The binder covers a surface of the mitochondrial 10 kDa heat shock protein that runs from a short N-terminal helix, across a largely hydrophobic loop, onto strands bearing leucines, a tyrosine and arginines.

Target sequence: MAGKAFRKFLPLFDRVLVERNAAETVTKGGIMLPEKSQGKVLQATVVAVGSGSKGKDGEIQPVSVQVGDKVLLPEYGGTKVVLDDKDYFLFRDGDILGKYVD

Starting binder, a helical minibinder of 77 residues: SREEERKEYYTALKLMFALYKENLKEVKEMKDKRERREMRREVNRGFREALRENKEEYRELGFGDLVEEVEEEMRNQ

Backbone model:
Amino acid sequence: MAGKAFRKFLPLFDRVLVERNAAETVTKGGIMLPEKSQGKVLQATVVAVGSGSKGKDGEIQPVSVQVGDKVLLPEYGGTKVVLDDKDYFLFRDGDILGKYVD
Amino acid sequence: SREEERKEYYTALKLMFALYKENLKEVKEMKDKRERREMRREVNRGFREALRENKEEYRELGFGDLVEEVEEEMRNQ
């Protein structure tokens, strides 16, 4: 699993590494979606999280998400980490729009 | 399959190296010289430990050649 390599090496501060979901290219009915209508994929899965950021009083503010969480990303931002045919991104915890919970 | 498992390990190793590179970039942006030096040491130490542990694990799993392949590939970048 891709997560094994990350158990011992993590993002710094409040940065969160995510794997963005693949864009859909075909509808359930088998219709090929044009490249323009393949909108920006805003859902991702958290792969690794940093230890948090130092607050004004020196207390560490842990990140708000954990590995395995499904999150909603902004349309722009983040640092893309290009690997083969997968899109990974580094976002600061505060820039993530939300997470899906039960 | 064994081939899919190998690809997963290959991807994980490359991602670890990419994250190391990004962590070093973040350290370079730190303003305080003392904190920057200490954080650089921590990042380098953590990476060396992670690499050593992964080399050992991957050899036990039969993917020893994969670690050397990724190290050589990243060295040439």

The binder's first helix supplies most of the interface, with help from the second. Each design is made from the running best and compared with it. All structures and binding effects here come from computation, and none is measured.

## Design 1: K28->R + E53->D + N54->A

When it comes to K28->R + E53->D + N54->A, predicted binding gets better. On helix 2, E53 rests against target K8, whereas the shorter D53 forms a salt bridge with it. Binder position 54 grazes target A5 either way, and position 28 has no lasting contact. Binder Y9 and L15 also gain contacts at the target's N-terminus. The salt bridge may help, but no substitution is isolated. All three carry forward.

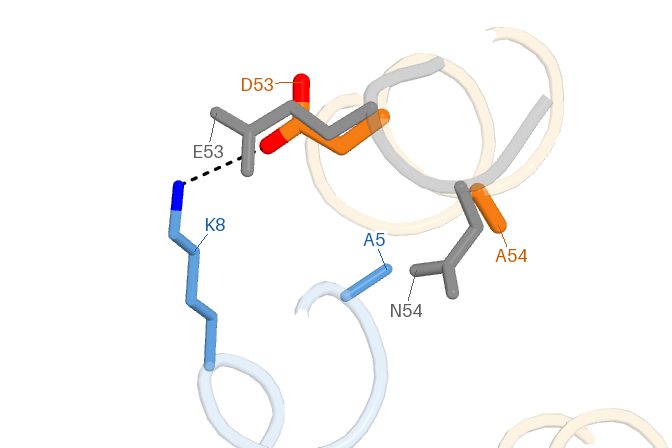
E53->D and N54->A beside target A5 and K8, with old side chains gray, new ones orange and target residues blue. Dashes in these pictures mark polar contacts in a single prediction; the discussion ignores those that don't recur across predictions.

## Design 2: R34->K + A54->N + L66->I

With R34->K + A54->N + L66->I, binding is expected to be poorer. Binder positions 34 and 66 make no persistent target contact. The restored N54 sits more snugly against target A5, yet helix 1 loses contacts with target M1, G3 and F6, which may outweigh that gain. The running best stands.

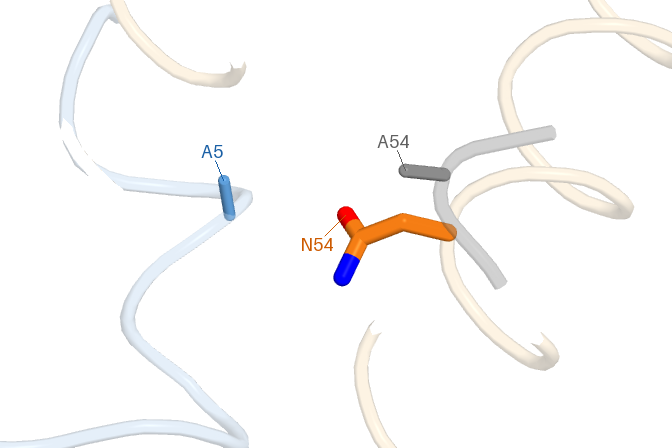
A54->N beside target A5.

## Design 3: F17->Q + A18->V

The prediction for F17->Q + A18->V is that binding is down. On helix 1, V18 settles against target V81, which alanine only brushes, while position 17 stays off the interface. However, binder Y9 and L15 lose contacts at the target's N-terminus. Valine's poor helix propensity or the loss of phenylalanine's internal packing could be responsible. Neither substitution is kept.

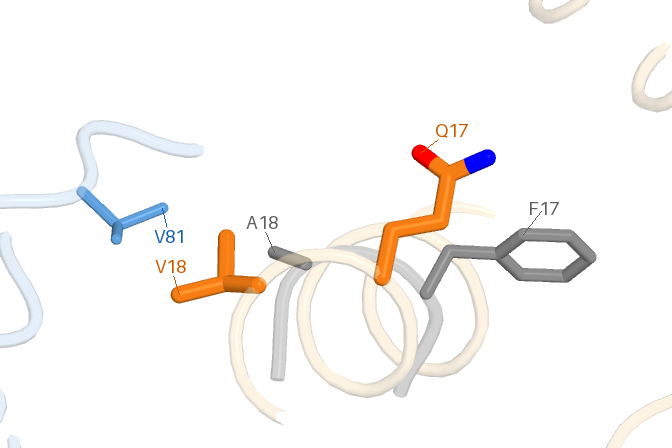
A18->V and F17->Q with target V81.

## Design 4: E26->Q + D53->E

Now, for E26->Q + D53->E, modelled binding gets worse. E26, late in helix 1, forms salt bridges with target R15 and R92 and touches target F13. Neutral Q26 engages only R15, through a hydrogen bond and packing. Binder E53 still pairs with target K8, so the charge lost at position 26 is the likelier cause. Both are dropped.

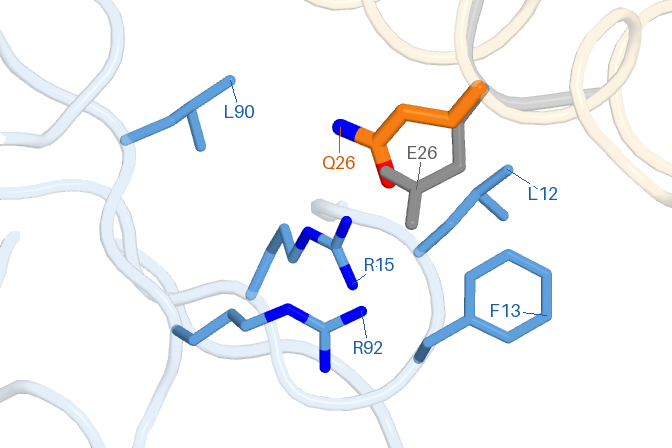
E26->Q among target L12, F13, R15, L90 and R92.

## Design 5: E8->F

If E8->F is made, binding is predicted to be far poorer. E8, early in helix 1, only skims target A2. With phenylalanine there, the binder cannot be placed reliably on the target, so contacts offer no explanation. E8 stays.

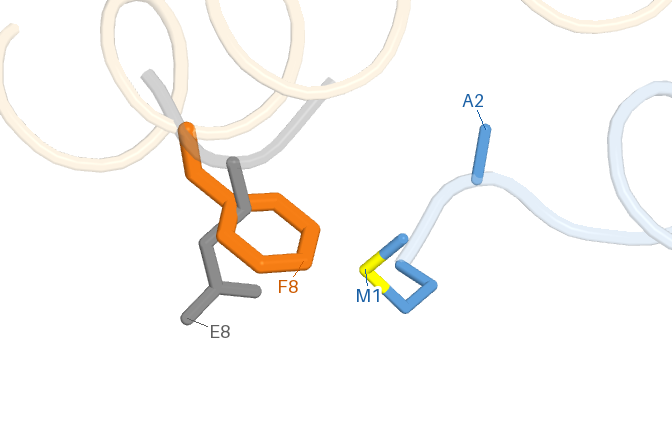
E8->F near target M1 and A2.

## Design 6: Y20->R + R59->E

Here is the call for Y20->R + R59->E: predicted binding is up. On helix 1, R20 lies against target F9 just as tyrosine does; arginine's long chain and flat, charged tip can both suit an aromatic ring. Position 59, on helix 2, has no stable target partner. The contacts do not show which substitution helps, and both enter the running best.

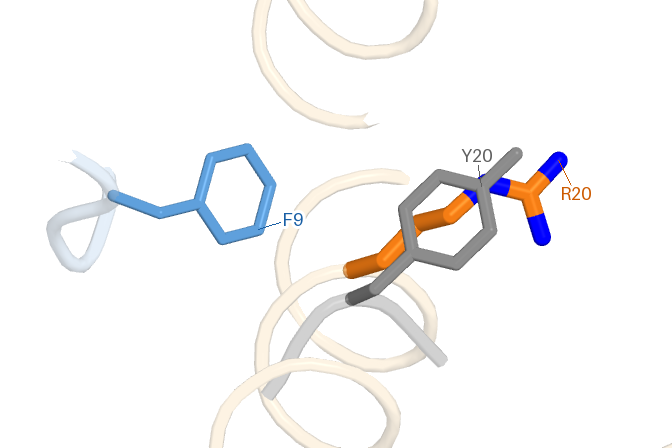
Y20->R beside target F9.

## Design 7: E22->F + F47->M

When it comes to E22->F + F47->M, computed binding gets much worse. On helix 1, E22 contacts target V81 and L90, while F22 meets target R15, T79 and L90. Binder E26 also loses its salt bridge to target R92. M47, on helix 2, keeps the contact with target F9. The new ring may disturb the charged patch, though either substitution could contribute. Neither is retained.

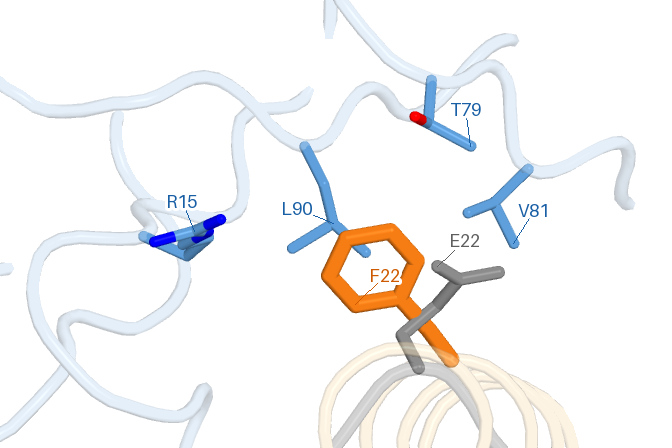
E22->F among target R15, T79, V81 and L90.

## Design 8: E8->W + Y10->H

If E8->W + Y10->H is made, binding is expected to be far poorer. Binder W8 leans on target M1 and A2, and H10 gives up tyrosine's faint touch on target D84. Binder K7 loses a salt bridge to target D85, and binder Y9 and A12 lose N-terminal contacts. Together with design 5, this suggests that position 8 tolerates aromatics badly. The running best is unchanged.

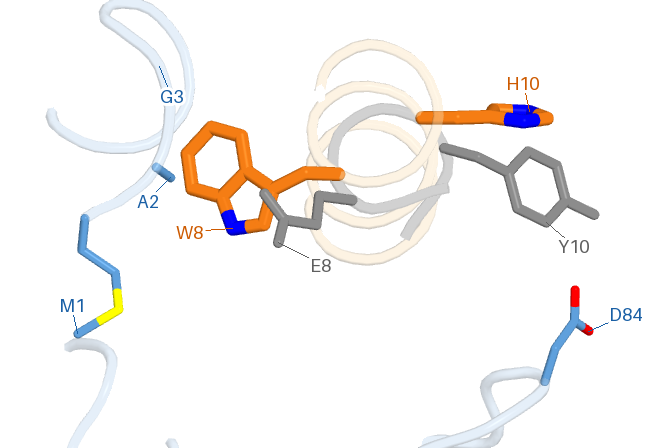
E8->W and Y10->H with target M1, A2, G3 and D84.

## Design 9: L15->I + M39->F + A50->I

The prediction for L15->I + M39->F + A50->I has binding sharply down. Binder L15 nestles among target M1, F6, V82 and Y88. On helix 2, M39 covers target L12 and F13, and A50 grazes target A5 and F9. No dependable arrangement emerges for the new complex. Added branching or bulk may spoil the fit, but the substitutions cannot be separated. All are discarded.

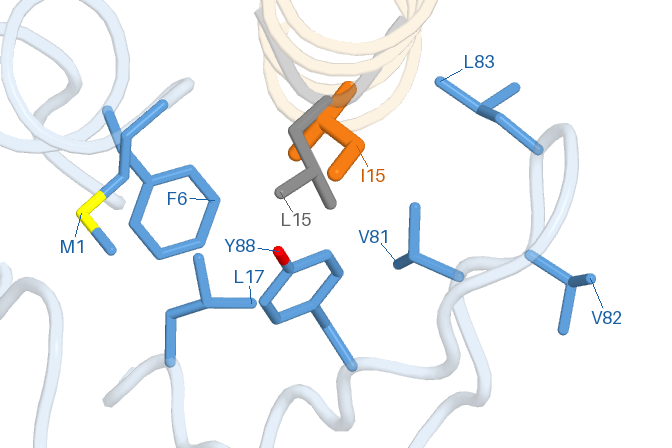
L15->I among target M1, F6, L17, V81, V82, L83 and Y88.

## Design 10: E22->Q

Now, with E22->Q, predicted binding gets worse. Glutamate rests on target V81 and L90, whereas glutamine only brushes target T79 and L90. Binder L19 also loses target L90, and binder N23 loses target P11. Since the two side chains are similar in size, the negative charge near target R15 probably matters. The substitution is not kept.

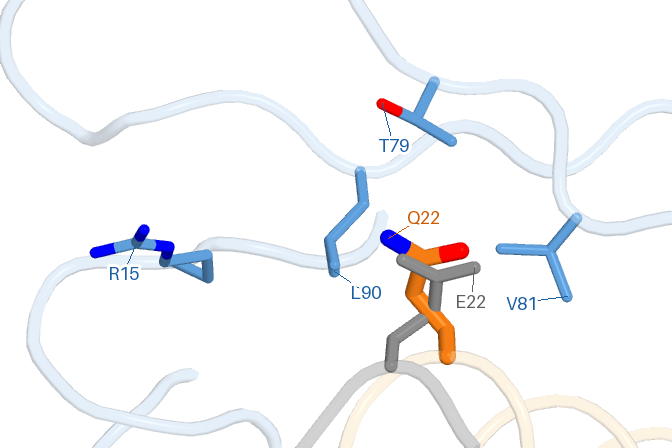
E22->Q with target R15, T79, V81 and L90.

## Design 11: E22->D

If E22->D is made, binding is expected to be better. Aspartate lets go of target V81, keeps target L90 and forms a salt bridge with target R15. Binder A12 also gains target F6, while binder K14 and L15 reach target L83. The shorter acid seems to position its charge better, a charge that glutamine and phenylalanine both lack. D22 joins the running best.

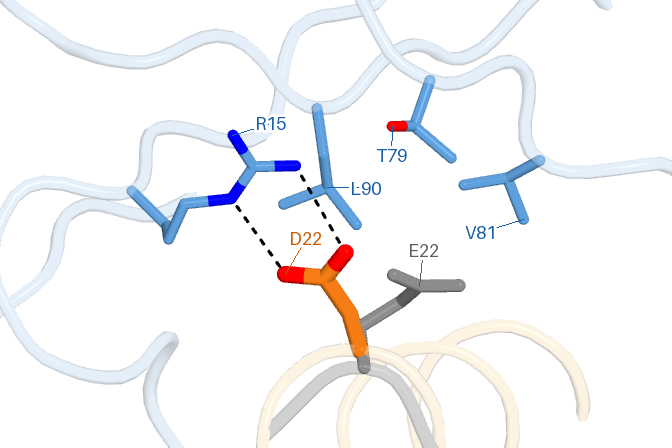
E22->D with target R15, T79, V81 and L90.

## Design 12: E5->M

Here is the call for E5->M: modelled binding is down. Near the start of helix 1, E5 has no regular partner, whereas M5 reaches target M1. Meanwhile, binder A12 loses that same residue, and binder Y9 loses target A2 and G3. The new contact may draw the target's tip away from better ones. E5 stays.

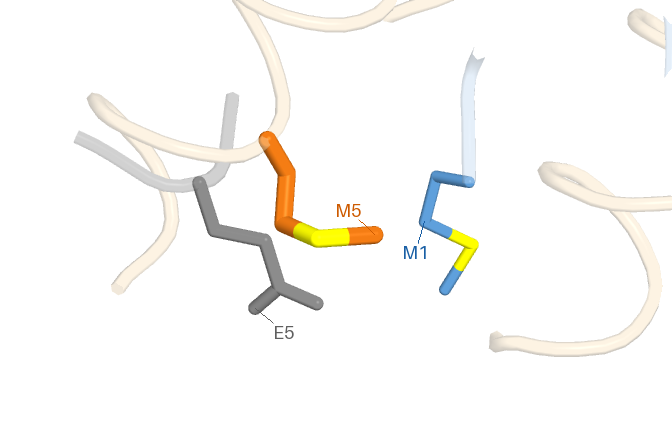
E5->M beside target M1, with the old binder laid onto the new pose.

## Design 13: T11->I

When it comes to T11->I, computed binding gets worse. Both side chains sit against target Y88 from helix 1. The only contact lost is a close approach of like charges, binder E26 and target D14, so the contacts do not explain the decline. T11 is retained.

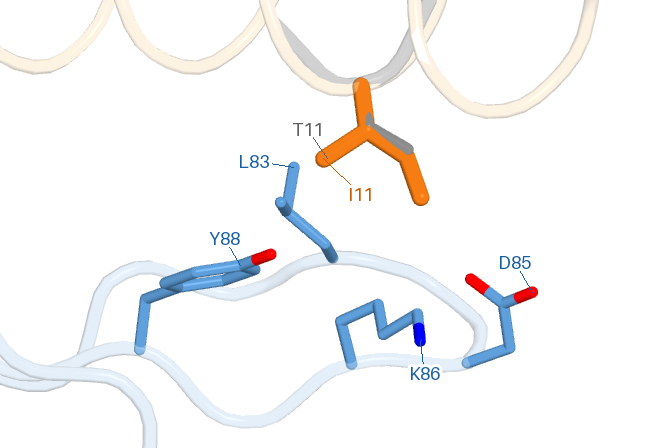
T11->I near target L83, D85, K86 and Y88.

## Design 14: R20->Y + A54->D

With R20->Y + A54->D, binding is predicted to be far poorer. Binder R20 lies on target F9 and binder A54 skims target A5, but the new complex is too uncertain to interpret. Earlier designs with Y20 do adopt a defined pose, which casts suspicion on placing aspartate beside target A5, without proving it. Neither substitution carries forward.

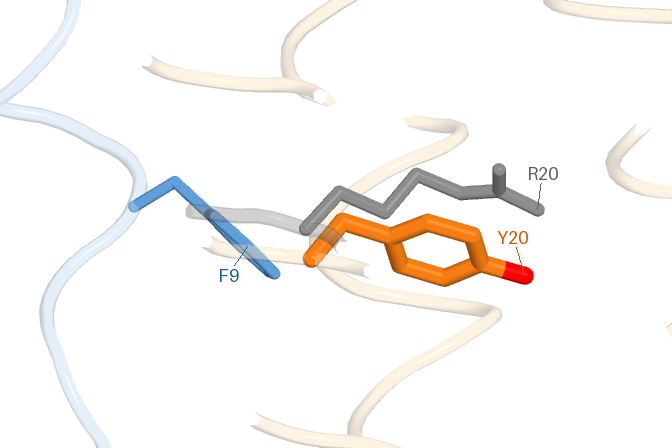
R20->Y beside target F9.

## Design 15: F63->L

The prediction for F63->L is that binding is down steeply. Neither side chain, on helix 3, holds a target contact, yet binder Y9 and A12 lose their contacts with target M1 through G3. Phenylalanine may brace the helical bundle and so position helix 1 indirectly. F63 remains.

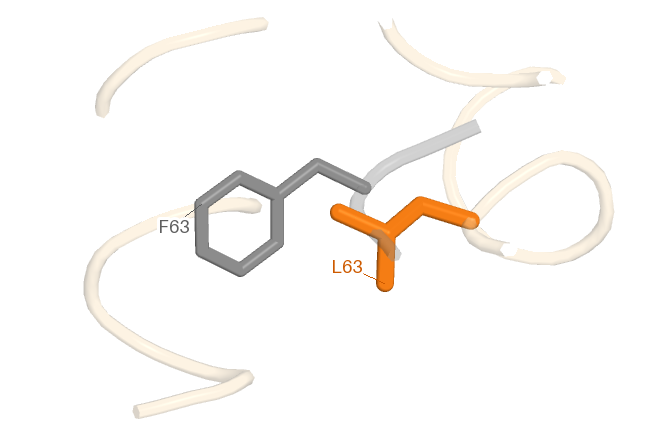
F63->L, with no target residue close enough to draw.

## Design 16: E26->F

Now, for E26->F, predicted binding gets much worse. The ring still touches target F13 and R15 and removes the like-charge pairing with target D14, but the salt bridges to target R15 and R92 vanish. As in design 4, packing seems a poor replacement for charge. E26 stays.

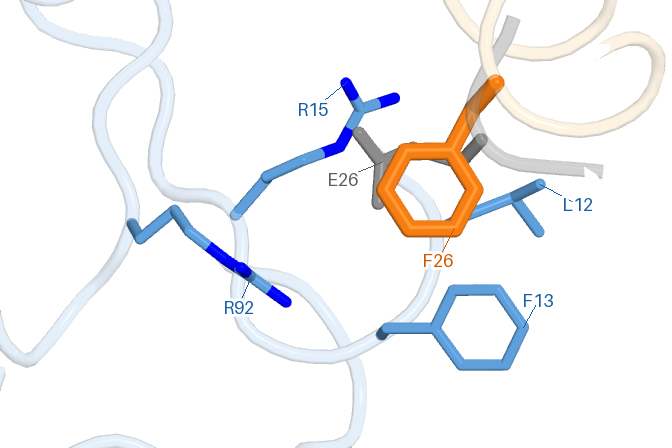
E26->F among target L12, F13, R15 and R92.

## Design 17: E8->F

If E8->F is made on the current running best, binding is expected to be far poorer. As in design 5, a glutamate that merely grazes target A2 is replaced, and no trustworthy pose results. The cause remains unexplained by contacts, and the running best stands.

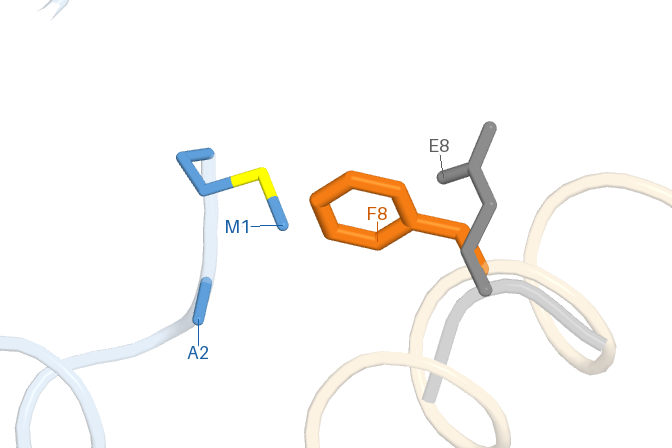
E8->F near target M1 and A2.

## The overall best

Design 11 is the overall best, with far better predicted binding than the start and a confidently modelled interface. It carries Y20->R + E22->D + K28->R + E53->D + N54->A + R59->E.

Final sequence: SREEERKEYYTALKLMFALRKDNLKEVREMKDKRERREMRREVNRGFREALRDAKEEYEELGFGDLVEEVEEEMRNQ

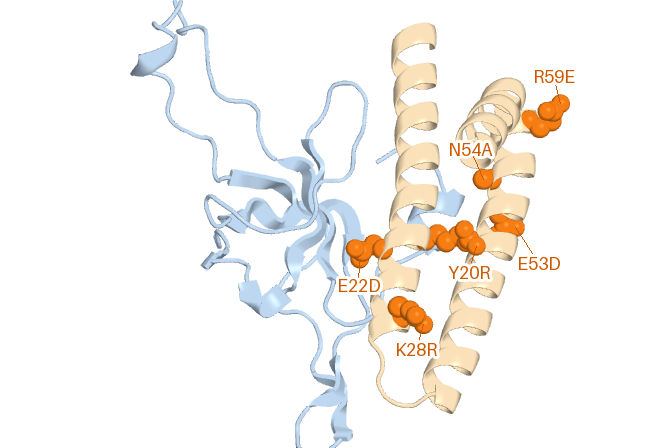
The final complex, with the target pale blue, the binder pale orange and side chains that differ from the start as orange spheres.

The predictions favor a hydrophobic helical face bordered by acids. Binder L15, M16 and L19 together cover target F6, F9, L17, Y88 and L90, and binder N23 hydrogen-bonds to the backbone of target L10 and L12. Binder R20 and F47 lie on target F9, while binder M30, M39 and V43 cover target L12 and F13. None of these positions is tested alone.

The clearest preference is for acids facing the target's arginines: aspartate at binder position 22 for R15, and glutamate at 26 for R15 and R92. Binder D53 opposite target K8, and a small alanine at binder position 54, have support only from combined substitutions.

Within the binder, the predictions argue against neutralizing 22 or 26, placing aromatics at 8, or shrinking F63. Extra hydrophobicity at 5 or 11 is also disfavored, as are most changes that pull Y9 and A12 off the target's N-terminus.